Q: The target is a transcriptional repressor from Candidatus Moranbacteria.

Target sequence: MKQYTEEIMDILKANNLRMTKTRMALMMMFLKSEEPLSVSEMLEALSSMKRGVNKTTVYRELEQLQLKGIISTVQLGDRKQYYELASRDHHHHLICLECKQIEDIDMNEEKLLAEEKKMSRKKGFVILRHSLEFFGLCKQCQCQE

Starting minibinder: SKKEKEREKRAEEWLEGLLMLMEMQGASLTEENRKELLELIKKYPPEEATYPVSKFLEYVAAQ

None of these binders has been made or assayed, so all structures and outcomes are predictions. What does P to Q at binder position 46 do?

A: Predicted affinity is far higher, and this becomes the parent sequence. Both residues, in helix 3, rest against target M19. Nearby, binder E47 gains a backbone hydrogen bond to target K13, while binder T50 loses its bond to target D10. Removing the rigid proline may let the backbone settle more favorably.

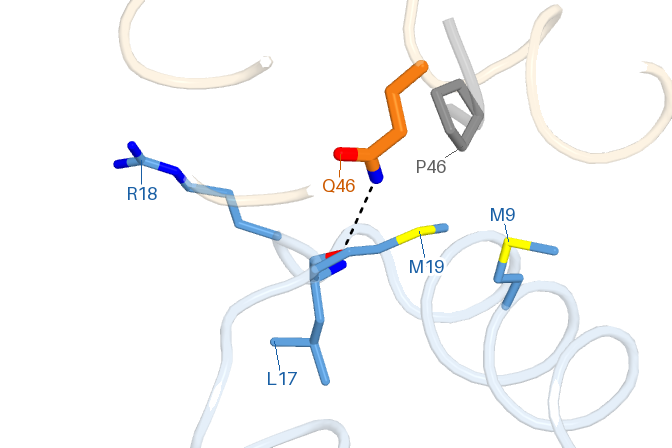
P to Q at position 46, with the old side chain gray, the new one orange, and target M9, L17, R18 and M19 blue. Dashes in these pictures mark polar contacts in a single prediction; the text counts only contacts that most of the models share.

Q: What about K to R at position 9, A to V at 27, E to D at 47 and T to I at 50?

A: This is a better predicted binder, and all four mutations join the parent sequence. Binder T50 reaches only target M9, whereas I50 also covers K13 and M19, plausibly suiting that greasy patch. Binder D47 leans on target K13 in place of the backbone bond, and positions 9 and 27 make no lasting contact. No mutation can be credited alone.

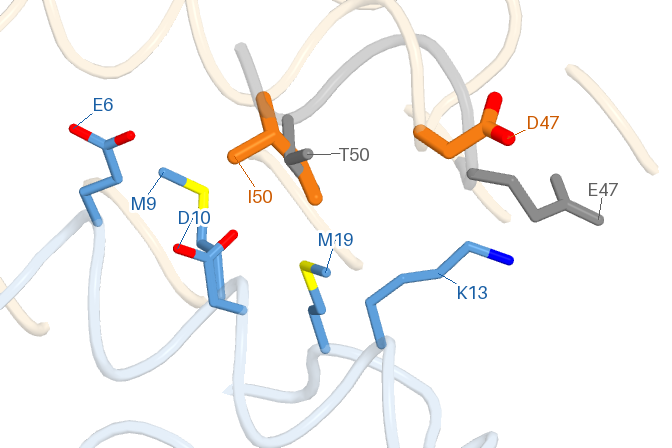
T to I at position 50 and E to D at 47, near target M9, K13 and M19.

Q: And R to Q at position 10?

A: Predicted affinity is about the same, so the parent sequence stays. Glutamine keeps this helix 1 contact with target R18 and removes a pairing of positive charges, to no evident benefit.

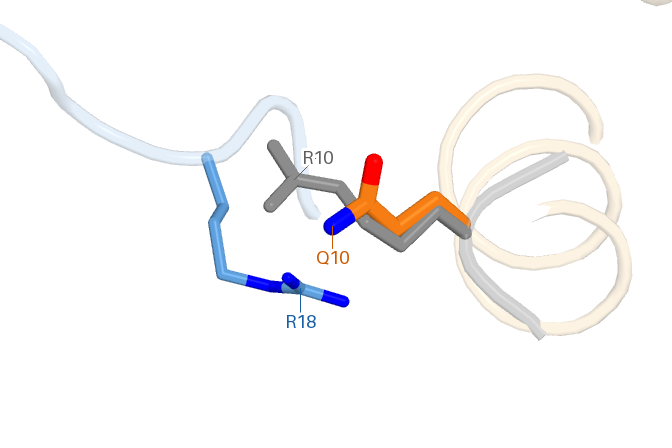
R to Q at position 10, beside target R18.

Q: How about E to D at position 13, E to F at 16, L to F at 21 and Q to N at 46?

A: The design is far less likely to bind, by the model, and cannot be placed reliably. In the parent sequence, E13 and E16 form salt bridges with target R18 and R51, and L21 nestles among target T5, I8, M24 and M28. Disturbed charge pairs and crowding could both contribute.

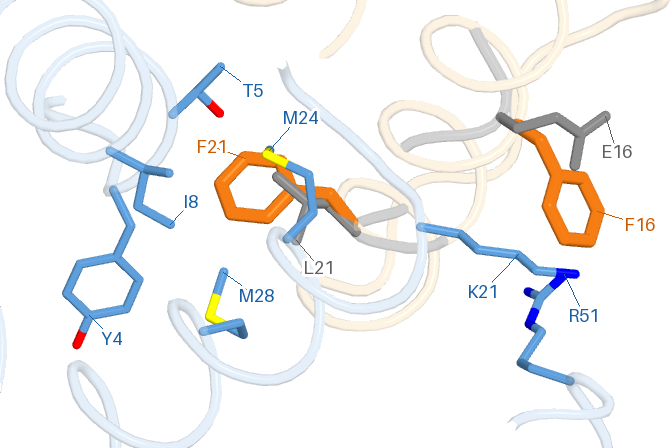
L to F at position 21 and E to F at 16, with target T5, I8, M24, M28 and R51.

Q: What follows from W to F at position 14, R to K at 34, S to E at 54 and A to K at 61?

A: Predicted affinity is lower. Binder F14 still meets target M9 and M19, though with a smaller ring. Binder S54 hydrogen-bonds to target E6, and glutamate replaces that bond with a possibly repulsive negative charge. Contacts at positions 34 and 61 change little.

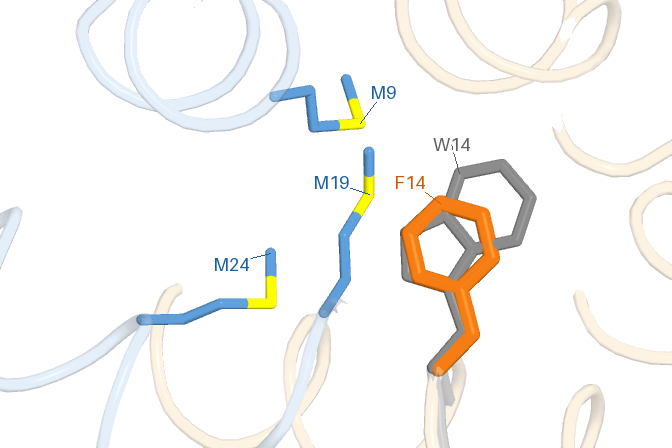
W to F at position 14, against target M9, M19 and M24.

Q: Next, E to S at position 13, G to M at 17, E to F at 23 and M to Q at 24?

A: It is a far poorer predicted binder, with no trustworthy bound arrangement. The mutations remove acids that pair with target R18 and R51 and put a polar group where methionine lies on target A25 and M28. Binder G17 grazes target T20, K21 and M24, so a long side chain may not fit there.

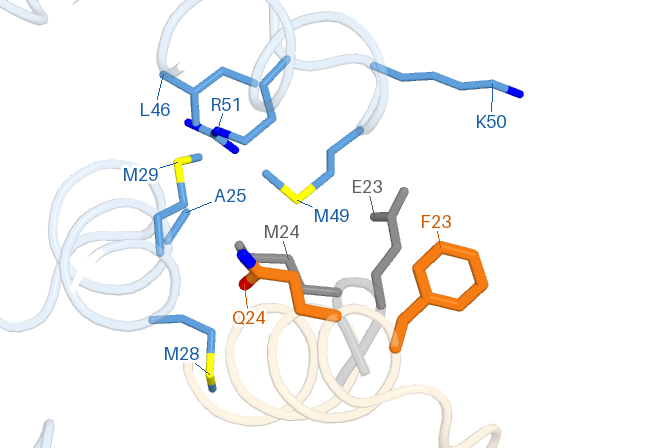
M to Q at position 24 and E to F at 23, near target A25, M28, M49, K50 and R51.

Q: What of E to V at position 13, E to Q at 23, Q to V at 46 and I to F at 50?

A: By the score it is far inferior, and its placement is uncertain. Neither valine nor glutamine can keep the salt bridges from binder E13 and E23 to target R18 and R51. Phenylalanine might also fit badly where binder I50 meets target M9, K13 and M19.

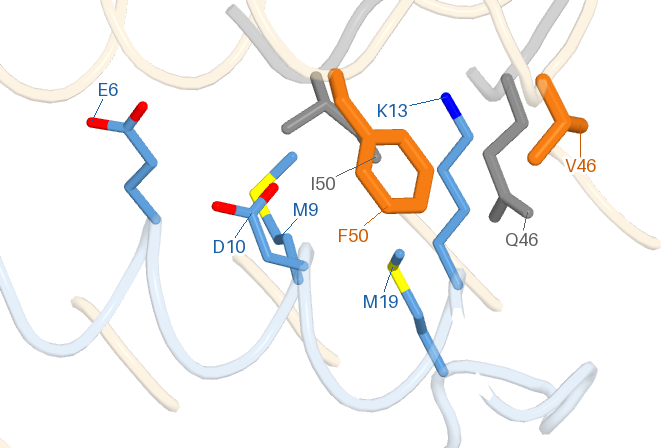
I to F at position 50 and Q to V at 46, with target M9, K13 and M19.

Q: And L to K at position 18, L to V at 19, Y to A at 51 and S to P at 54?

A: Predicted affinity is much lower, and no dependable complex emerges. Proline removes the serine that bonds to target E6 and may distort helix 3. Lysine adds a charge where binder L18 skims target M9 and M24, and valine shortens a residue resting on target R51. Any of these could matter.

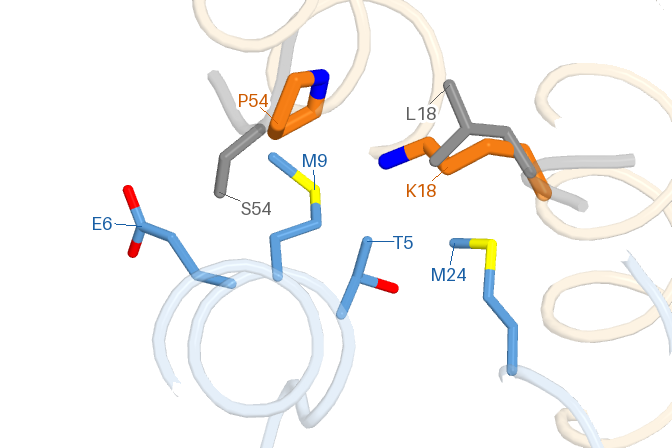
L to K at position 18 and S to P at 54, near target T5, E6, M9 and M24.

Q: How do E to D at position 6, E to D at 23, S to D at 54 and L to V at 57 fare?

A: They give a much poorer predicted binder. Binder position 6 loses its salt bridge to target R18. Binder D23 still pairs with target R51, but gives up contact with M49 and K50 and the bonds to that loop's backbone. Binder D54 bonds to the backbone of target E6, yet sits near its negative charge. Shorter reach and repulsion may add up.

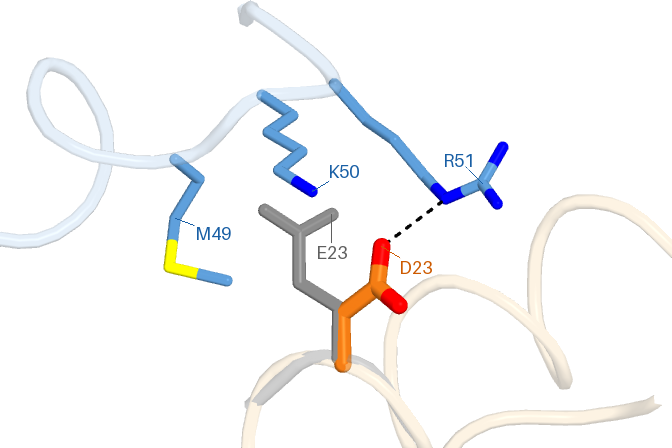
E to D at position 23, beside target M49, K50 and R51.

Q: What about R to E at position 34, Q to L at 46, I to Q at 50 and A to T at 61?

A: The model rates this less likely to bind. Binder Q50 keeps target M9 and bonds to D10 but lets go of K13 and M19, and binder L46 also leaves M19. Uncovering that patch may outweigh removing binder R34's positive charge from beside target R51.

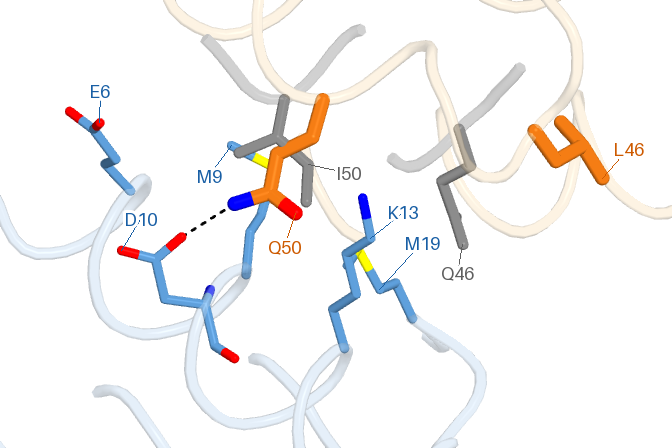
I to Q at position 50 and Q to L at 46, with target M9, D10, K13 and M19.

Q: And E to K at position 16, L to F at 19, L to E at 21 and A to F at 61?

A: This design is far inferior by the score, and the model cannot settle where it sits. Lysine reverses the charge that pairs with target R51, while glutamate puts an acid where leucine fits among target I8, M24 and M28. Both look chemically costly.

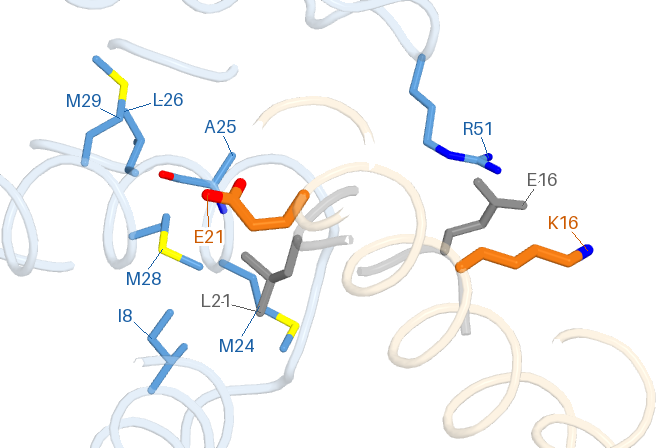
L to E at position 21 and E to K at 16, overlaid on the parent sequence's pose near target I8, M24, M28 and R51.

Q: What happens with R to E at position 10, M to F at 24, L to I at 38 and Q to P at 46?

A: Predicted affinity is lower. Binder F24 keeps target A25 and M28 and adds M29 and M49, but binder E10 only brushes target R18, and P46 is off target M19. Restoring proline undoes an earlier gain, which makes it a reasonable suspect.

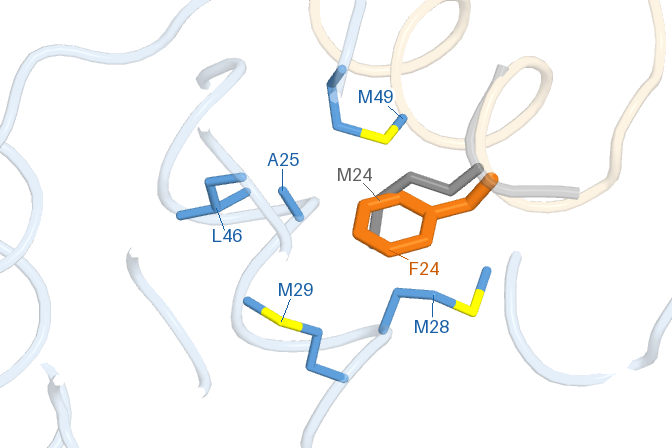
M to F at position 24, among target A25, M28, M29 and M49.

Q: What does L to V at position 21 do alone?

A: It is about as likely to bind, by the model, and is not kept. Valine reaches the same target residues, T5, I8, M24 and M28, and binder L18 now settles on target M24, perhaps compensating for the smaller side chain.

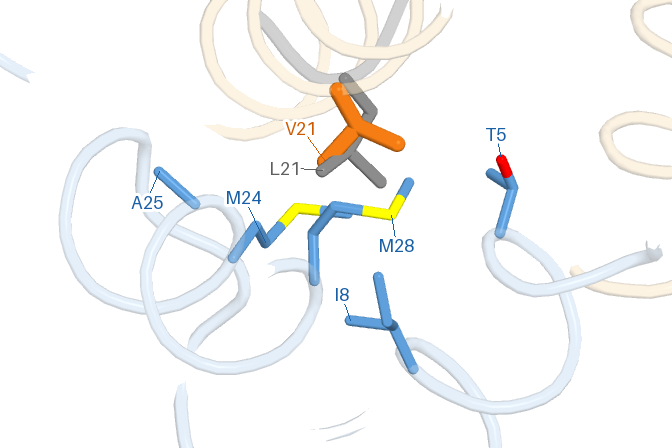
L to V at position 21, among target T5, I8, M24 and M28.

Q: And A to V at position 61?

A: The design is level by the score, so alanine stays. Either residue, in helix 3, only grazes target Q3, which suggests a peripheral position.

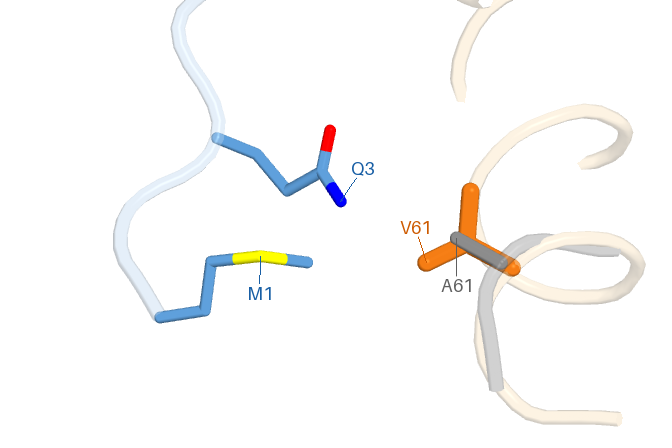
A to V at position 61, near target M1 and Q3.

Q: How about E to H at position 13, M to E at 24, Q to S at 25 and S to H at 54?

A: Binding is far less likely, by the model, with no reliable structure for the complex. The binder loses an acid facing target R18 and gains one at the nonpolar patch of target A25 and M28. Hydrogen bonds from binder Q25 and S54 to target T5 and E6 may also suffer.

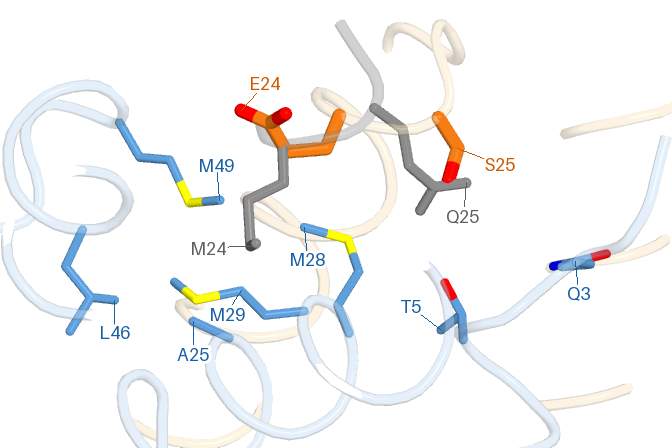
M to E at position 24 and Q to S at 25, with target T5, A25 and M28.

Q: What about E to D at position 23 by itself?

A: Predicted affinity is essentially unchanged, and the parent sequence stands. Aspartate loses the backbone bonds to target K50 and R51 but keeps the R51 salt bridge. Those bonds seem dispensable here, so the earlier large drop with this mutation probably depends on its companions.

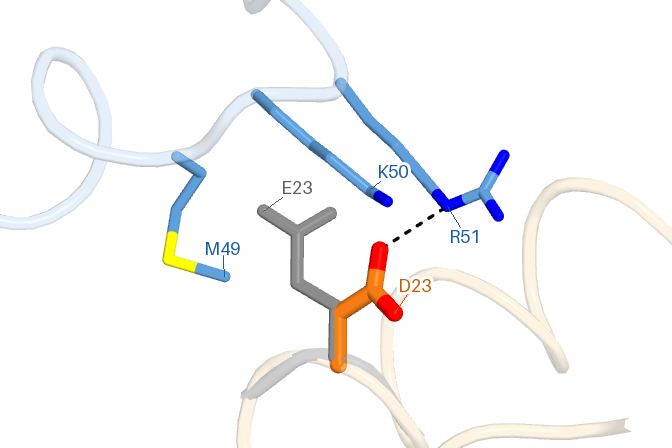
E to D at position 23, facing target M49, K50 and R51.

Q: And K to R at position 55?

A: It is a comparable predicted binder and is not carried forward. Lysine makes no lasting contact, while arginine forms a salt bridge with target E6. Binder S54 loses its hydrogen bond to that same residue, so the changes may cancel.

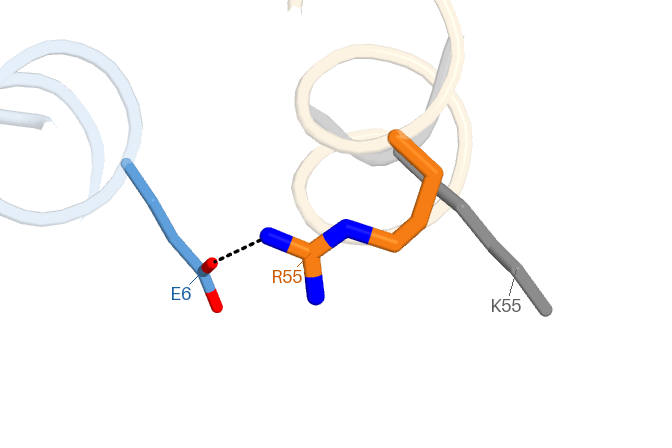
K to R at position 55, beside target E6.

Q: What comes of E to P at position 6, E to D at 13, E to D at 16 and V to F at 53?

A: Predicted affinity is far lower. Binder positions 6 and 13 both lose their salt bridges to target R18, a plausible cause, and proline may also strain helix 1. Binder D16 still pairs with target R51, but E23 no longer does. Binder F53 stays on target M9.

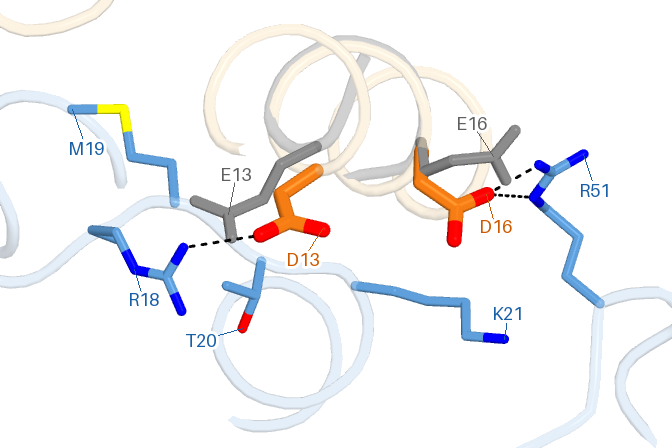
E to D at positions 13 and 16, near target R18, T20, K21 and R51.

Q: And W to M at position 14, L to H at 21, Q to M at 46 and Y to A at 51?

A: This is a far poorer predicted binder. Binder M14 keeps target M19 but loses M9. Binder H21 loses target I8, though it reaches Y4 and bonds to T5, and binder I50 slips off target M19. Thinner hydrophobic coverage may be responsible.

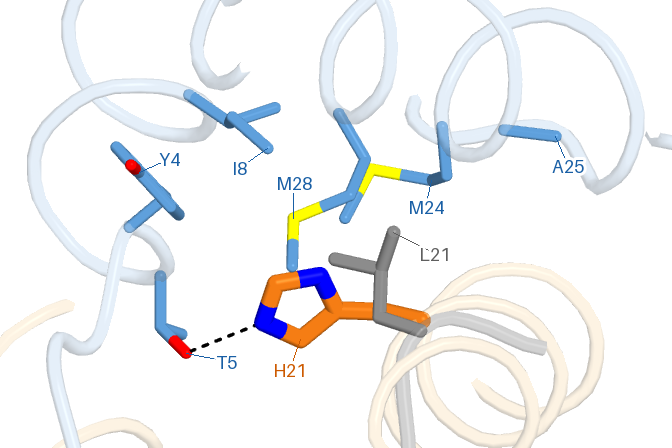
L to H at position 21, among target Y4, T5, I8, M24 and M28.

Q: Which design is best overall?

A: The second, a far better predicted binder than the start, with a confidently modelled interface. It carries K to R at position 9, A to V at 27, P to Q at 46, E to D at 47 and T to I at 50.

Final sequence: SKKEKERERRAEEWLEGLLMLMEMQGVSLTEENRKELLELIKKYPQDEAIYPVSKFLEYVAAQ

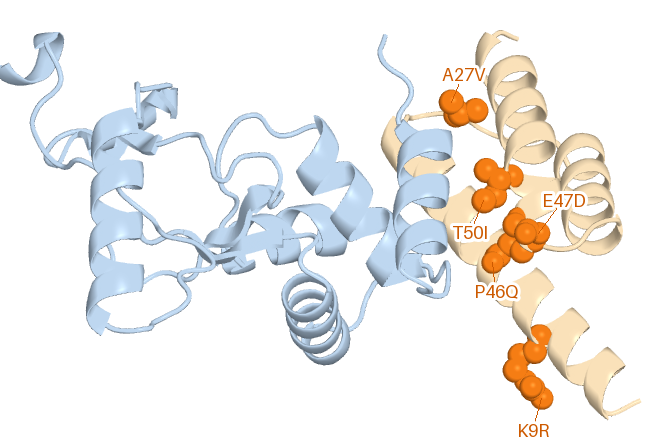
The final complex, with the target pale blue, the binder pale orange and the mutated side chains as orange spheres.

Q: What does this target want from a binder?

A: The predictions favor nonpolar side chains over its methionine-rich face. Binder W14, I50 and V53 cover the patch around target M9 and M19, while binder M20, L21 and M24 cover the region around target A25 and M28. Valine is tolerated at position 21. Glutamine over proline at 46 is the only gain traced to a single mutation.

Around that core, they favor acids facing the target's arginines: binder E6 and E13 for R18, and E16 and E23 for R51, with aspartate acceptable at 23. Neutral, polar Q25 and S54 on the binder supply hydrogen bonds to target T5 and E6.

The predictions disfavor polar or charged residues at binder positions 21, 24 and 50, shortened or missing acids facing target R18, an acid at 54, and proline within the helices. These warnings come from designs with several mutations, so each remains an inference.